The target is a YbhB/YbcL family Raf kinase inhibitor-like protein from Roseibium.

Target sequence: MKMNIRKLVLGIGFTVGFPLAAHAGAGFEVTSKTFSDGQIIDSRHAAKGGPRNCDGENIQPAMNWTNAPVGTKSFAIVTMDDVGRHGQGVIHWLHYNIPGDATGLAENSVPEGSTGGKNSIGKTAYFGPCPDVGDVPHHYEFMLLALDLEPGALEAGMDWPTLKQKVDGHTLGATSIVGRYARR

Starting minibinder sequence: MDKFELDEEEYKDYRRRLLDEMFKGNPEAVEKLYREIMRENPNEDYYYDFYILYRFYVRNYIRKR

Here is the predicted structure of the unmutated complex.
Amino acid sequence: MKMNIRKLVLGIGFTVGFPLAAHAGAGFEVTSKTFSDGQIIDSRHAAKGGPRNCDGENIQPAMNWTNAPVGTKSFAIVTMDDVGRHGQGVIHWLHYNIPGDATGLAENSVPEGSTGGKNSIGKTAYFGPCPDVGDVPHHYEFMLLALDLEPGALEAGMDWPTLKQKVDGHTLGATSIVGRYARR
Amino acid sequence: MDKFELDEEEYKDYRRRLLDEMFKGNPEAVEKLYREIMRENPNEDYYYDFYILYRFYVRNYIRKR
């Protein structure tokens, strides 16, 4: 139903000289070709096997981004489910030293020379969703950091606390895409 | 009750702004922005996402033990 609001009209003579309001372009933004922001992630991207009998194929999703801040020299990806493992939080993916001219990652692919960090299961590669059977969907934050650090400035195999310490003060911008996943 | 909720574009803008303040190490800005976001009546999914990010922020930037 339409709201019945009377607009006050100021009886002002001709006014000129406002600059046209800038149409803000999109800021630093990340999307995926393999899932939509806020939507269910295909089970292909969920973790595979292991002690928890994960039900997916562990295929890293594609990521694409635009409008990286001026001065960006490299990117880092941090993927987390902060309520995973009964609220302890799980880092699913750390990937960095991504070249500053990169505009994305293809599915199951990382740029040559880029670097894996150690996730919460001790691996340096993508670890997909594997929430407890019966939980409401967990929300997985795929965070992308734009850094003023050169590619190769960060050592291989760092865990999240170490990576965080190294990028503190070097982050020019951050953005994310959220995927949801549940097991039945 | 006829309250307007965050729409998708507002949600994405707030999420980006929150992440920016978090990773630039601006704790007062993070707290102010989080309170502003929660006054905008996010739907259940958006509320959960912002809560998750805030928990992550607290764990990584406030609690250091």

All structures here are computed, and every effect on binding is a prediction drawn from them rather than a measurement.

Under the binder mutations Phe56 to Tyr and Tyr61 to Arg, predicted binding is far worse. In the starting design, Phe56 in helix 3 rests against the target's Met80, Met143 and Trp160, and Tyr61 lies on target Lys164. A hydroxyl may suit that hydrophobic patch poorly, and arginine may repel the lysine, but the variant cannot be placed reliably enough to tell. The starting design remains the baseline.

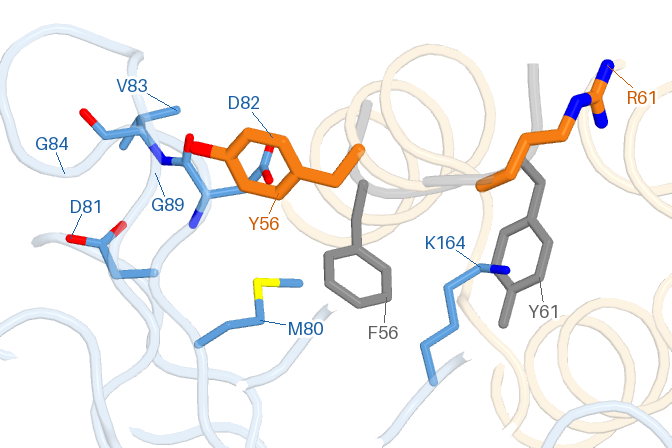
Phe56 to Tyr and Tyr61 to Arg, overlaid on the baseline pose near target Met80, Asp82 and Lys164, with old side chains gray, new ones orange and target residues blue. Each close-up shows one of several predicted models, with close polar atoms joined by dashes; the description keeps to bonds found in a majority of the models.

The variant with Arg16 to His and Leu19 to Ser is expected to be much less able to bind. In helix 1, Arg16 lies against target Gly27 and Phe28, while Leu19 covers target Met143 and the strand from Ala174 to Ser176. Small, polar serine would probably leave that surface bare, though no dependable model of the complex emerges. Neither mutation is kept.

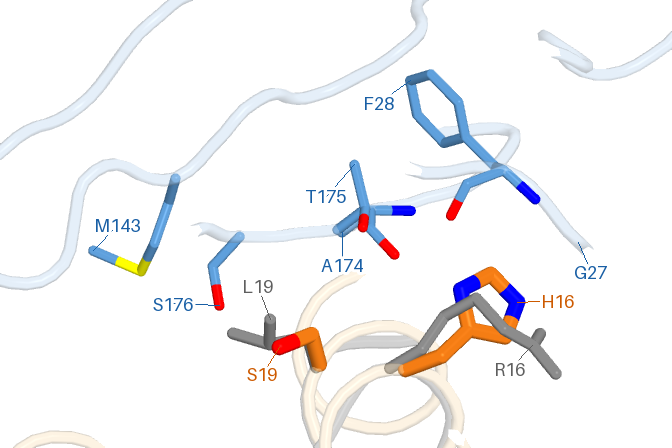
Arg16 to His and Leu19 to Ser on the baseline pose, with target Gly27, Phe28, Met143 and Ala174 to Ser176.

The variant with Asp45 to Glu, Asp49 to Gln and Phe56 to Trp is predicted to bind more strongly. Trp56 keeps the hydrophobic contacts of phenylalanine and also reaches target Asp82. Gln49 retains the hydrogen bond to target His139, now leans on target Val178, and removes a negative charge that sat close to target Glu141. Glu45 gives up the salt bridge to target Arg180, and binder Ile52 and Leu53 come away from target Met80 and Glu141, respectively. The larger ring and the relieved repulsion may together outweigh those losses. All three mutations enter the baseline.

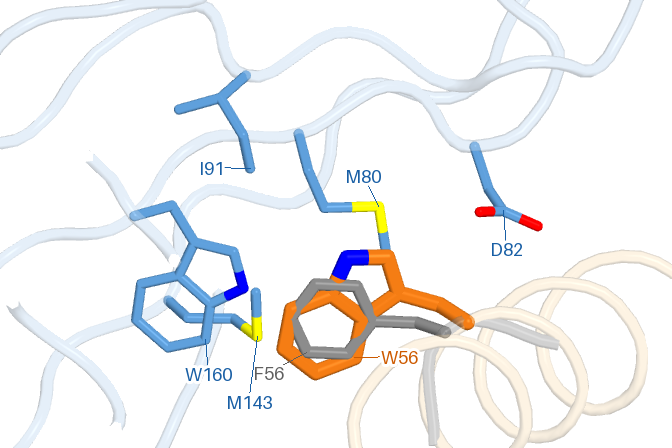
Phe56 to Trp among target Met80, Asp82, Met143 and Trp160.

If we introduce Lys12 to Arg, Arg15 to Ile and Leu19 to Tyr, we can expect much looser binding. Binder Lys12 starts out against target Asp37. Arg15 forms a salt bridge with that aspartate and hydrogen bonds to the side chain and backbone of target Ser176, which isoleucine cannot do. Tyrosine may also crowd the space Leu19 fills. The variant's position is uncertain, so these remain guesses, and the baseline stands.

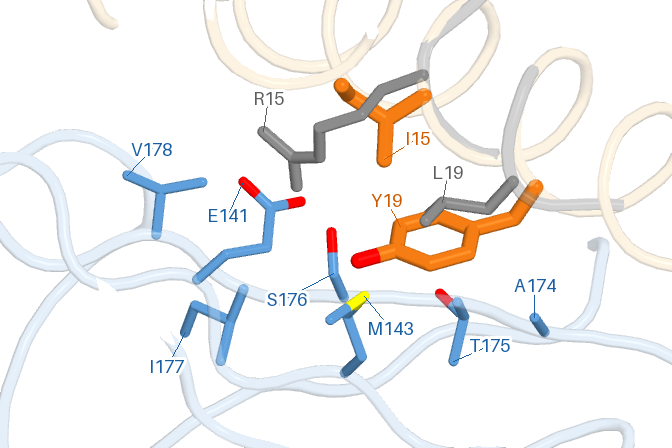
Arg15 to Ile and Leu19 to Tyr on the baseline pose, beside target Glu141, Met143 and Ala174 to Val178.

For Asp20 to Thr with Tyr48 to Lys, the predicted effect on affinity is beneficial. Thr20 preserves the hydrogen bond to the backbone of target Ala174 and adds contact with target Gly173, plausibly because a neutral, branched side chain sits well against that strand. Lys48 only grazes target His139, where the tyrosine used to rest, but binder Ile52 now settles there. Binder Lys24 gains contact with target Thr171 and Leu53 returns to target Glu141, while Arg55 and Arg59 lose backbone hydrogen bonds to target Asp82 and Gln88, respectively. The credit cannot be divided, and both mutations join the baseline.

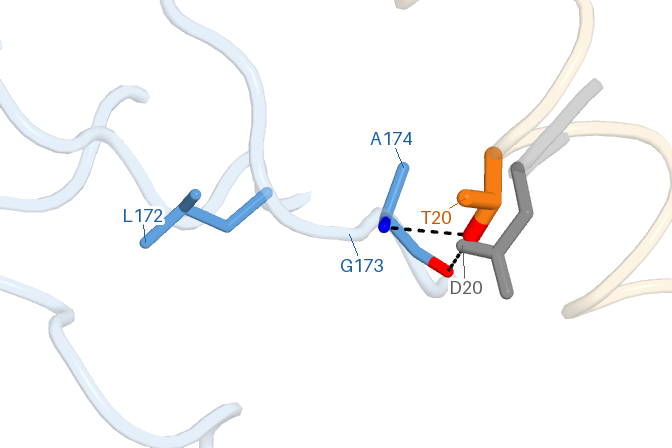
Asp20 to Thr beside target Leu172, Gly173 and Ala174.

Under Glu9 to Leu, Arg15 to Gln and Arg55 to Val, modelled binding is worse. Leu9 cannot make the glutamate's hydrogen bond to the backbone of target Gly25. Gln15 still hydrogen bonds to target Asp37 and Ser176 but forms no salt bridge, and Val55 forfeits the one to target Asp82. The binder shifts, and its Lys12 moves its salt bridge from target Glu29 to Asp37. Losing positive charges that face aspartates is a likely cost, and the step is discarded.

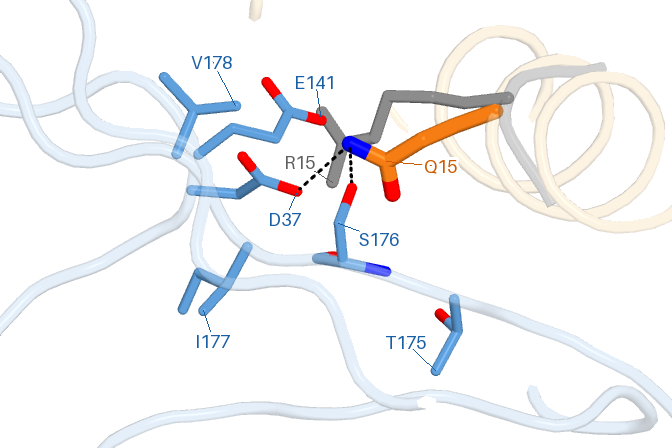
Arg15 to Gln near target Asp37, Ser176 and Val178.

Mutating Glu9 to Leu, Leu53 to Met and Asn60 to Phe is predicted to leave the binder less able to bind. The bond to target Gly25 goes again, and Met53 hardly reaches target Glu141, which the leucine lay against. Phe60 meets target Met80 and Trp160 and keeps its backbone bond to target Lys164, but lacks the asparagine's hydrogen bond to Trp160. The added hydrophobic contact apparently does not repay the combined losses. The baseline is unchanged.

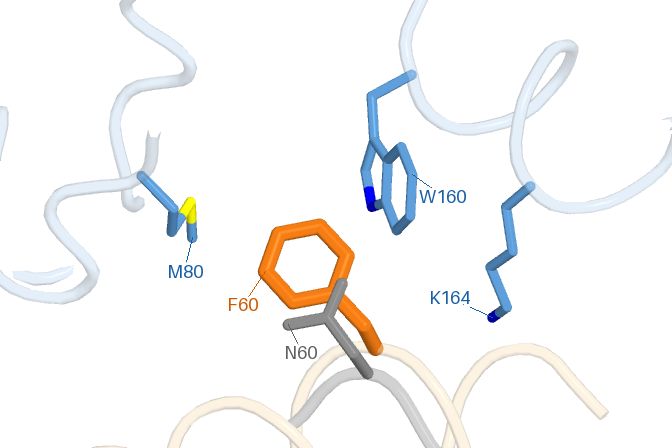
Asn60 to Phe with target Met80, Trp160 and Lys164.

The variant with Asp13 to Ser and Lys48 to Ile is expected to bind about as strongly as the baseline. Asp13 only brushes target His23 and Ala24, and serine makes no lasting contact. Ile48 stays as marginal to target His139 as the lysine. Both positions seem peripheral enough to tolerate these changes, which are not carried forward.

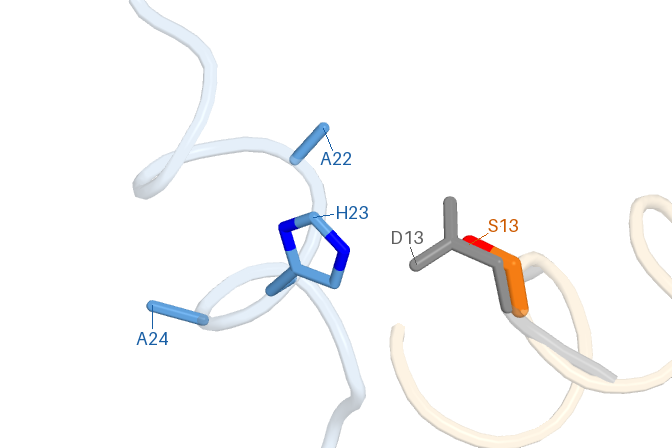
Asp13 to Ser near target Ala22, His23 and Ala24.

If we introduce Arg15 to Ala, Arg59 to Val and Tyr61 to Phe, the prediction is much looser binding. Alanine cannot reproduce the bonds from Arg15 to target Asp37 and Ser176. Valine likewise cannot replace Arg59, which pairs with target Asp82 and bonds to the backbone there and at Gly87. These losses look more serious than removing a hydroxyl from Tyr61, beside target Lys164, but there is no trustworthy structure to check. The baseline holds.

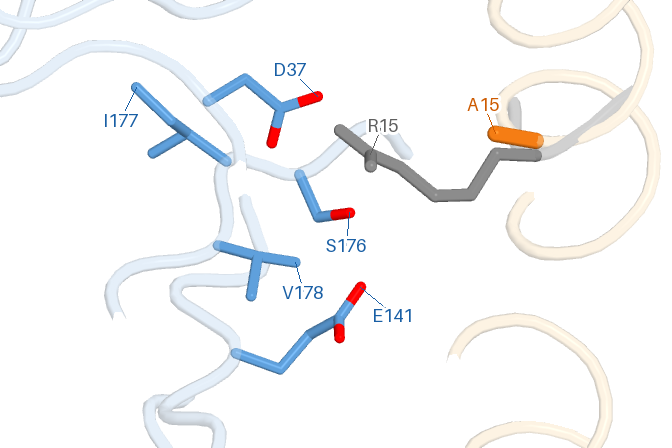
Arg15 to Ala on the baseline pose, facing target Asp37, Ser176 and Val178.

The expected effect on affinity of Phe23 to Pro with Leu53 to His is strongly detrimental. Binder Phe23 fills a largely hydrophobic site formed by target Met143, Leu145, Trp160, Thr171 and Ala174. Proline removes the aromatic ring and may distort helix 1, while histidine puts a polar ring where leucine meets target Glu141. The model finds no convincing placement, and both mutations are dropped.

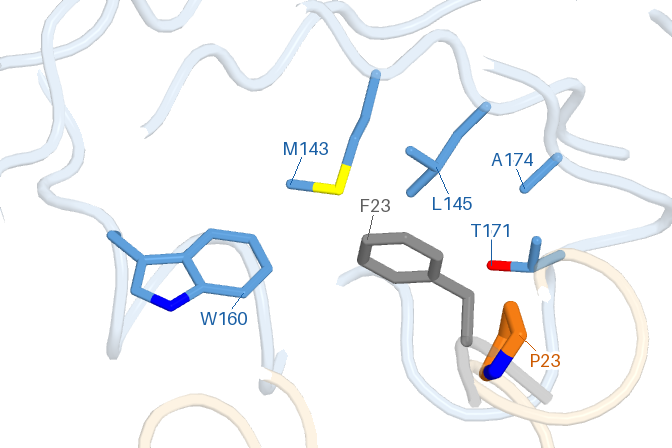
Phe23 to Pro on the baseline pose, among target Met143, Leu145, Trp160, Thr171 and Ala174.

Under Leu53 to Asn and Trp56 to Arg, computed binding is far worse. Arg56 leaves the hydrophobic patch that tryptophan covers and bonds instead to the backbone of target Asp82 and Gly87, and Asn53 no longer rests on target Glu141. The binder moves, separating its Phe23, Lys24 and Ile52 from target Ala174, Thr171 and His139, respectively. The new hydrogen bonds seem a poor exchange for that packing, and the baseline stays.

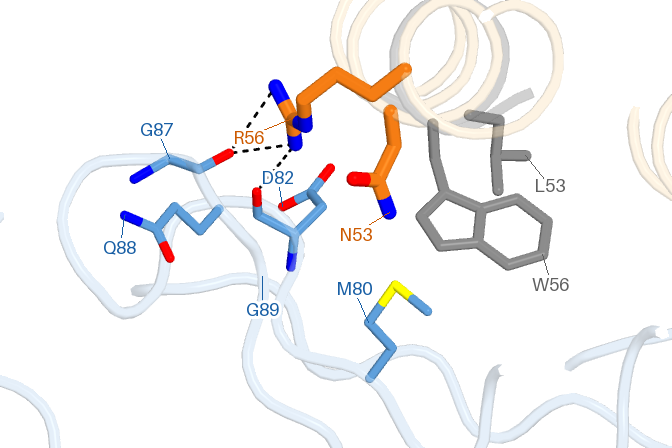
Leu53 to Asn and Trp56 to Arg near target Met80, Asp82 and Gly87, with the old binder overlaid on the new pose.

The variant with Lys12 to Asn and Arg16 to Ile is predicted to be far less able to bind. Neutral asparagine cannot keep the salt bridge to target Glu29, and short, branched isoleucine may not lie along target Gly27 and Phe28 as arginine does. The modelled complex is too uncertain to separate the two, and neither is adopted.

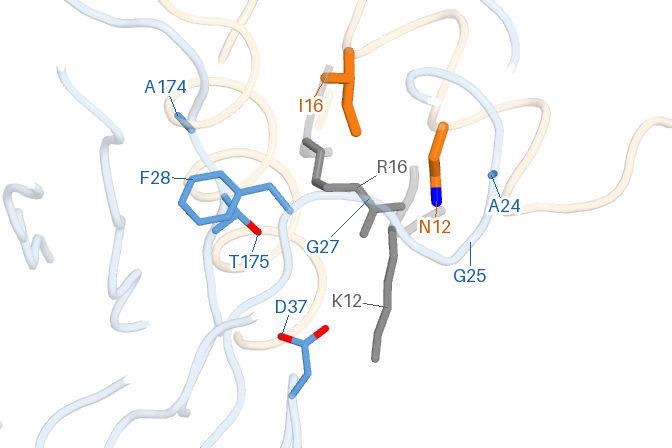
Lys12 to Asn and Arg16 to Ile on the baseline pose, near target Gly27, Phe28 and Asp37.

The variant with Arg16 to Met and Leu53 to Lys is expected to bind much less strongly. Methionine could in principle cover target Gly27 and Phe28, and lysine could pair with target Glu141, yet no reliable binding position appears. The baseline's contacts do not explain so large a loss, and the step is set aside.

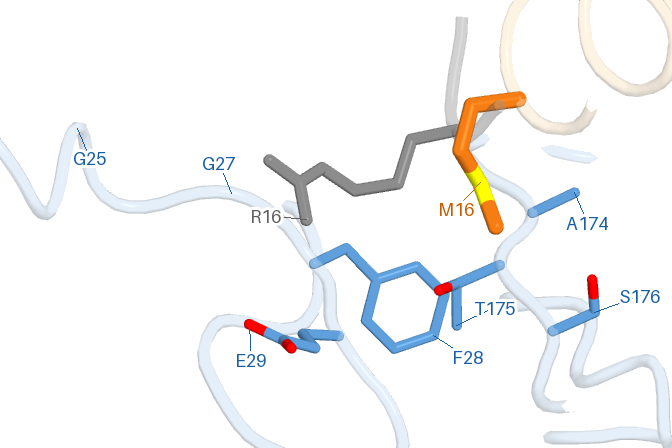
Arg16 to Met near target Gly27, Phe28 and Glu29.

If we introduce Arg15 to Tyr, Phe23 to Leu and Arg55 to Tyr, we should expect far looser binding. The tyrosines cannot form the salt bridges to target Asp37 and Asp82, and leucine offers less surface to the site around target Met143 and Trp160. Any of these could contribute, as the variant has no credible modelled position. The baseline is retained.

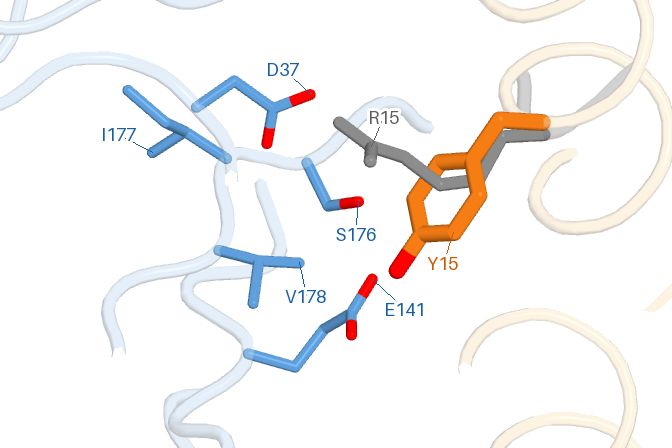
Arg15 to Tyr on the baseline pose, beside target Asp37, Ser176 and Val178.

For Arg16 to His with Leu19 to Val, the predicted effect on affinity is detrimental. His16 stays on target Phe28 and bonds to the backbone of Phe28 and Ala174, but leaves Gly27. Val19 touches target Ala174 and Thr175 while falling short of Met143 and Ser176. The loss is smaller than when His16 comes with Ser19, which suggests that hydrophobic bulk matters at binder position 19. The mutations are not kept.

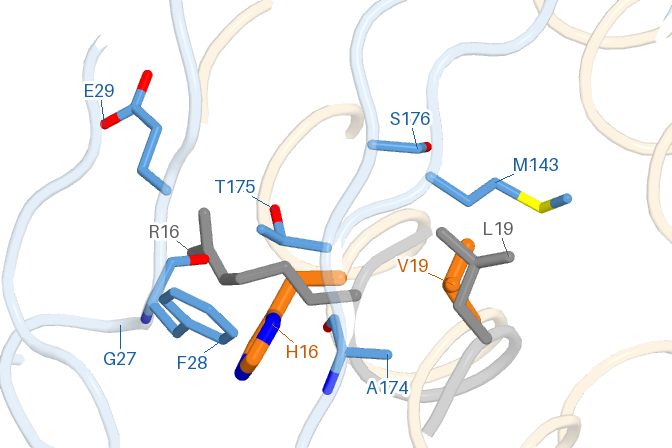
Arg16 to His and Leu19 to Val, with target Gly27, Phe28, Met143 and Ala174 to Ser176.

Under Glu9 to Thr, Arg15 to Gln and Phe23 to Ile, predicted binding is worse. Thr9 loses hold of target Gly25. Gln15 hydrogen bonds to target Asp37 but merely rests on Ser176, and binder Lys12 again moves its salt bridge from target Glu29 to Asp37. Ile23 reaches target Leu145 and Thr171 but not Met143, Trp160 or Ala174, so it probably underfills the site, and binder Lys24 slips off Thr171. The baseline stays.

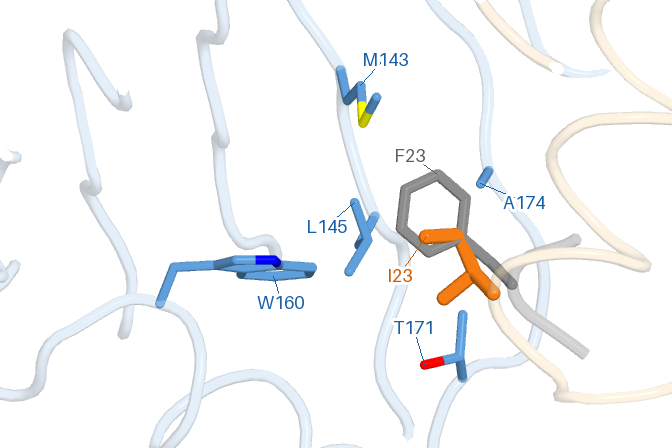
Phe23 to Ile among target Met143, Leu145, Trp160, Thr171 and Ala174.

The best design overall carries Asp20 to Thr, Asp45 to Glu, Tyr48 to Lys, Asp49 to Gln and Phe56 to Trp. It is predicted to bind far better than the starting design, with a confidently modelled interface.

Final sequence: MDKFELDEEEYKDYRRRLLTEMFKGNPEAVEKLYREIMRENPNEEYYKQFYILYRWYVRNYIRKR

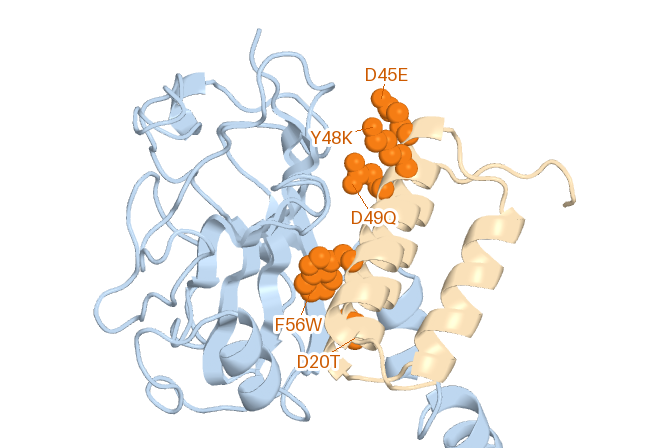
The whole final complex, with the target pale blue, the binder pale orange and side chains that differ from the start as orange spheres.

The predictions favor a binder that covers the target's hydrophobic surface around Met80, Met143, Leu145 and Trp160 with leucine at position 19, phenylalanine at 23 and tryptophan at 56. Around that core they favor positive charges facing the target's acids: Lys12 at Glu29, Arg15 at Asp37, and Arg55 and Arg59 at Asp82. Neutral hydrogen bonding side chains suit binder positions 20, 49 and 60, which meet target Ala174, His139 and Trp160. Binder Glu9, Arg16 and Leu53 appear worth keeping, while positions 13 and 48 look more tolerant.

The models argue against smaller or more polar side chains in the core, against removing the arginines, and possibly against a negative charge beside target Glu141. Every step changes several residues at once, so each preference for a single position is an inference.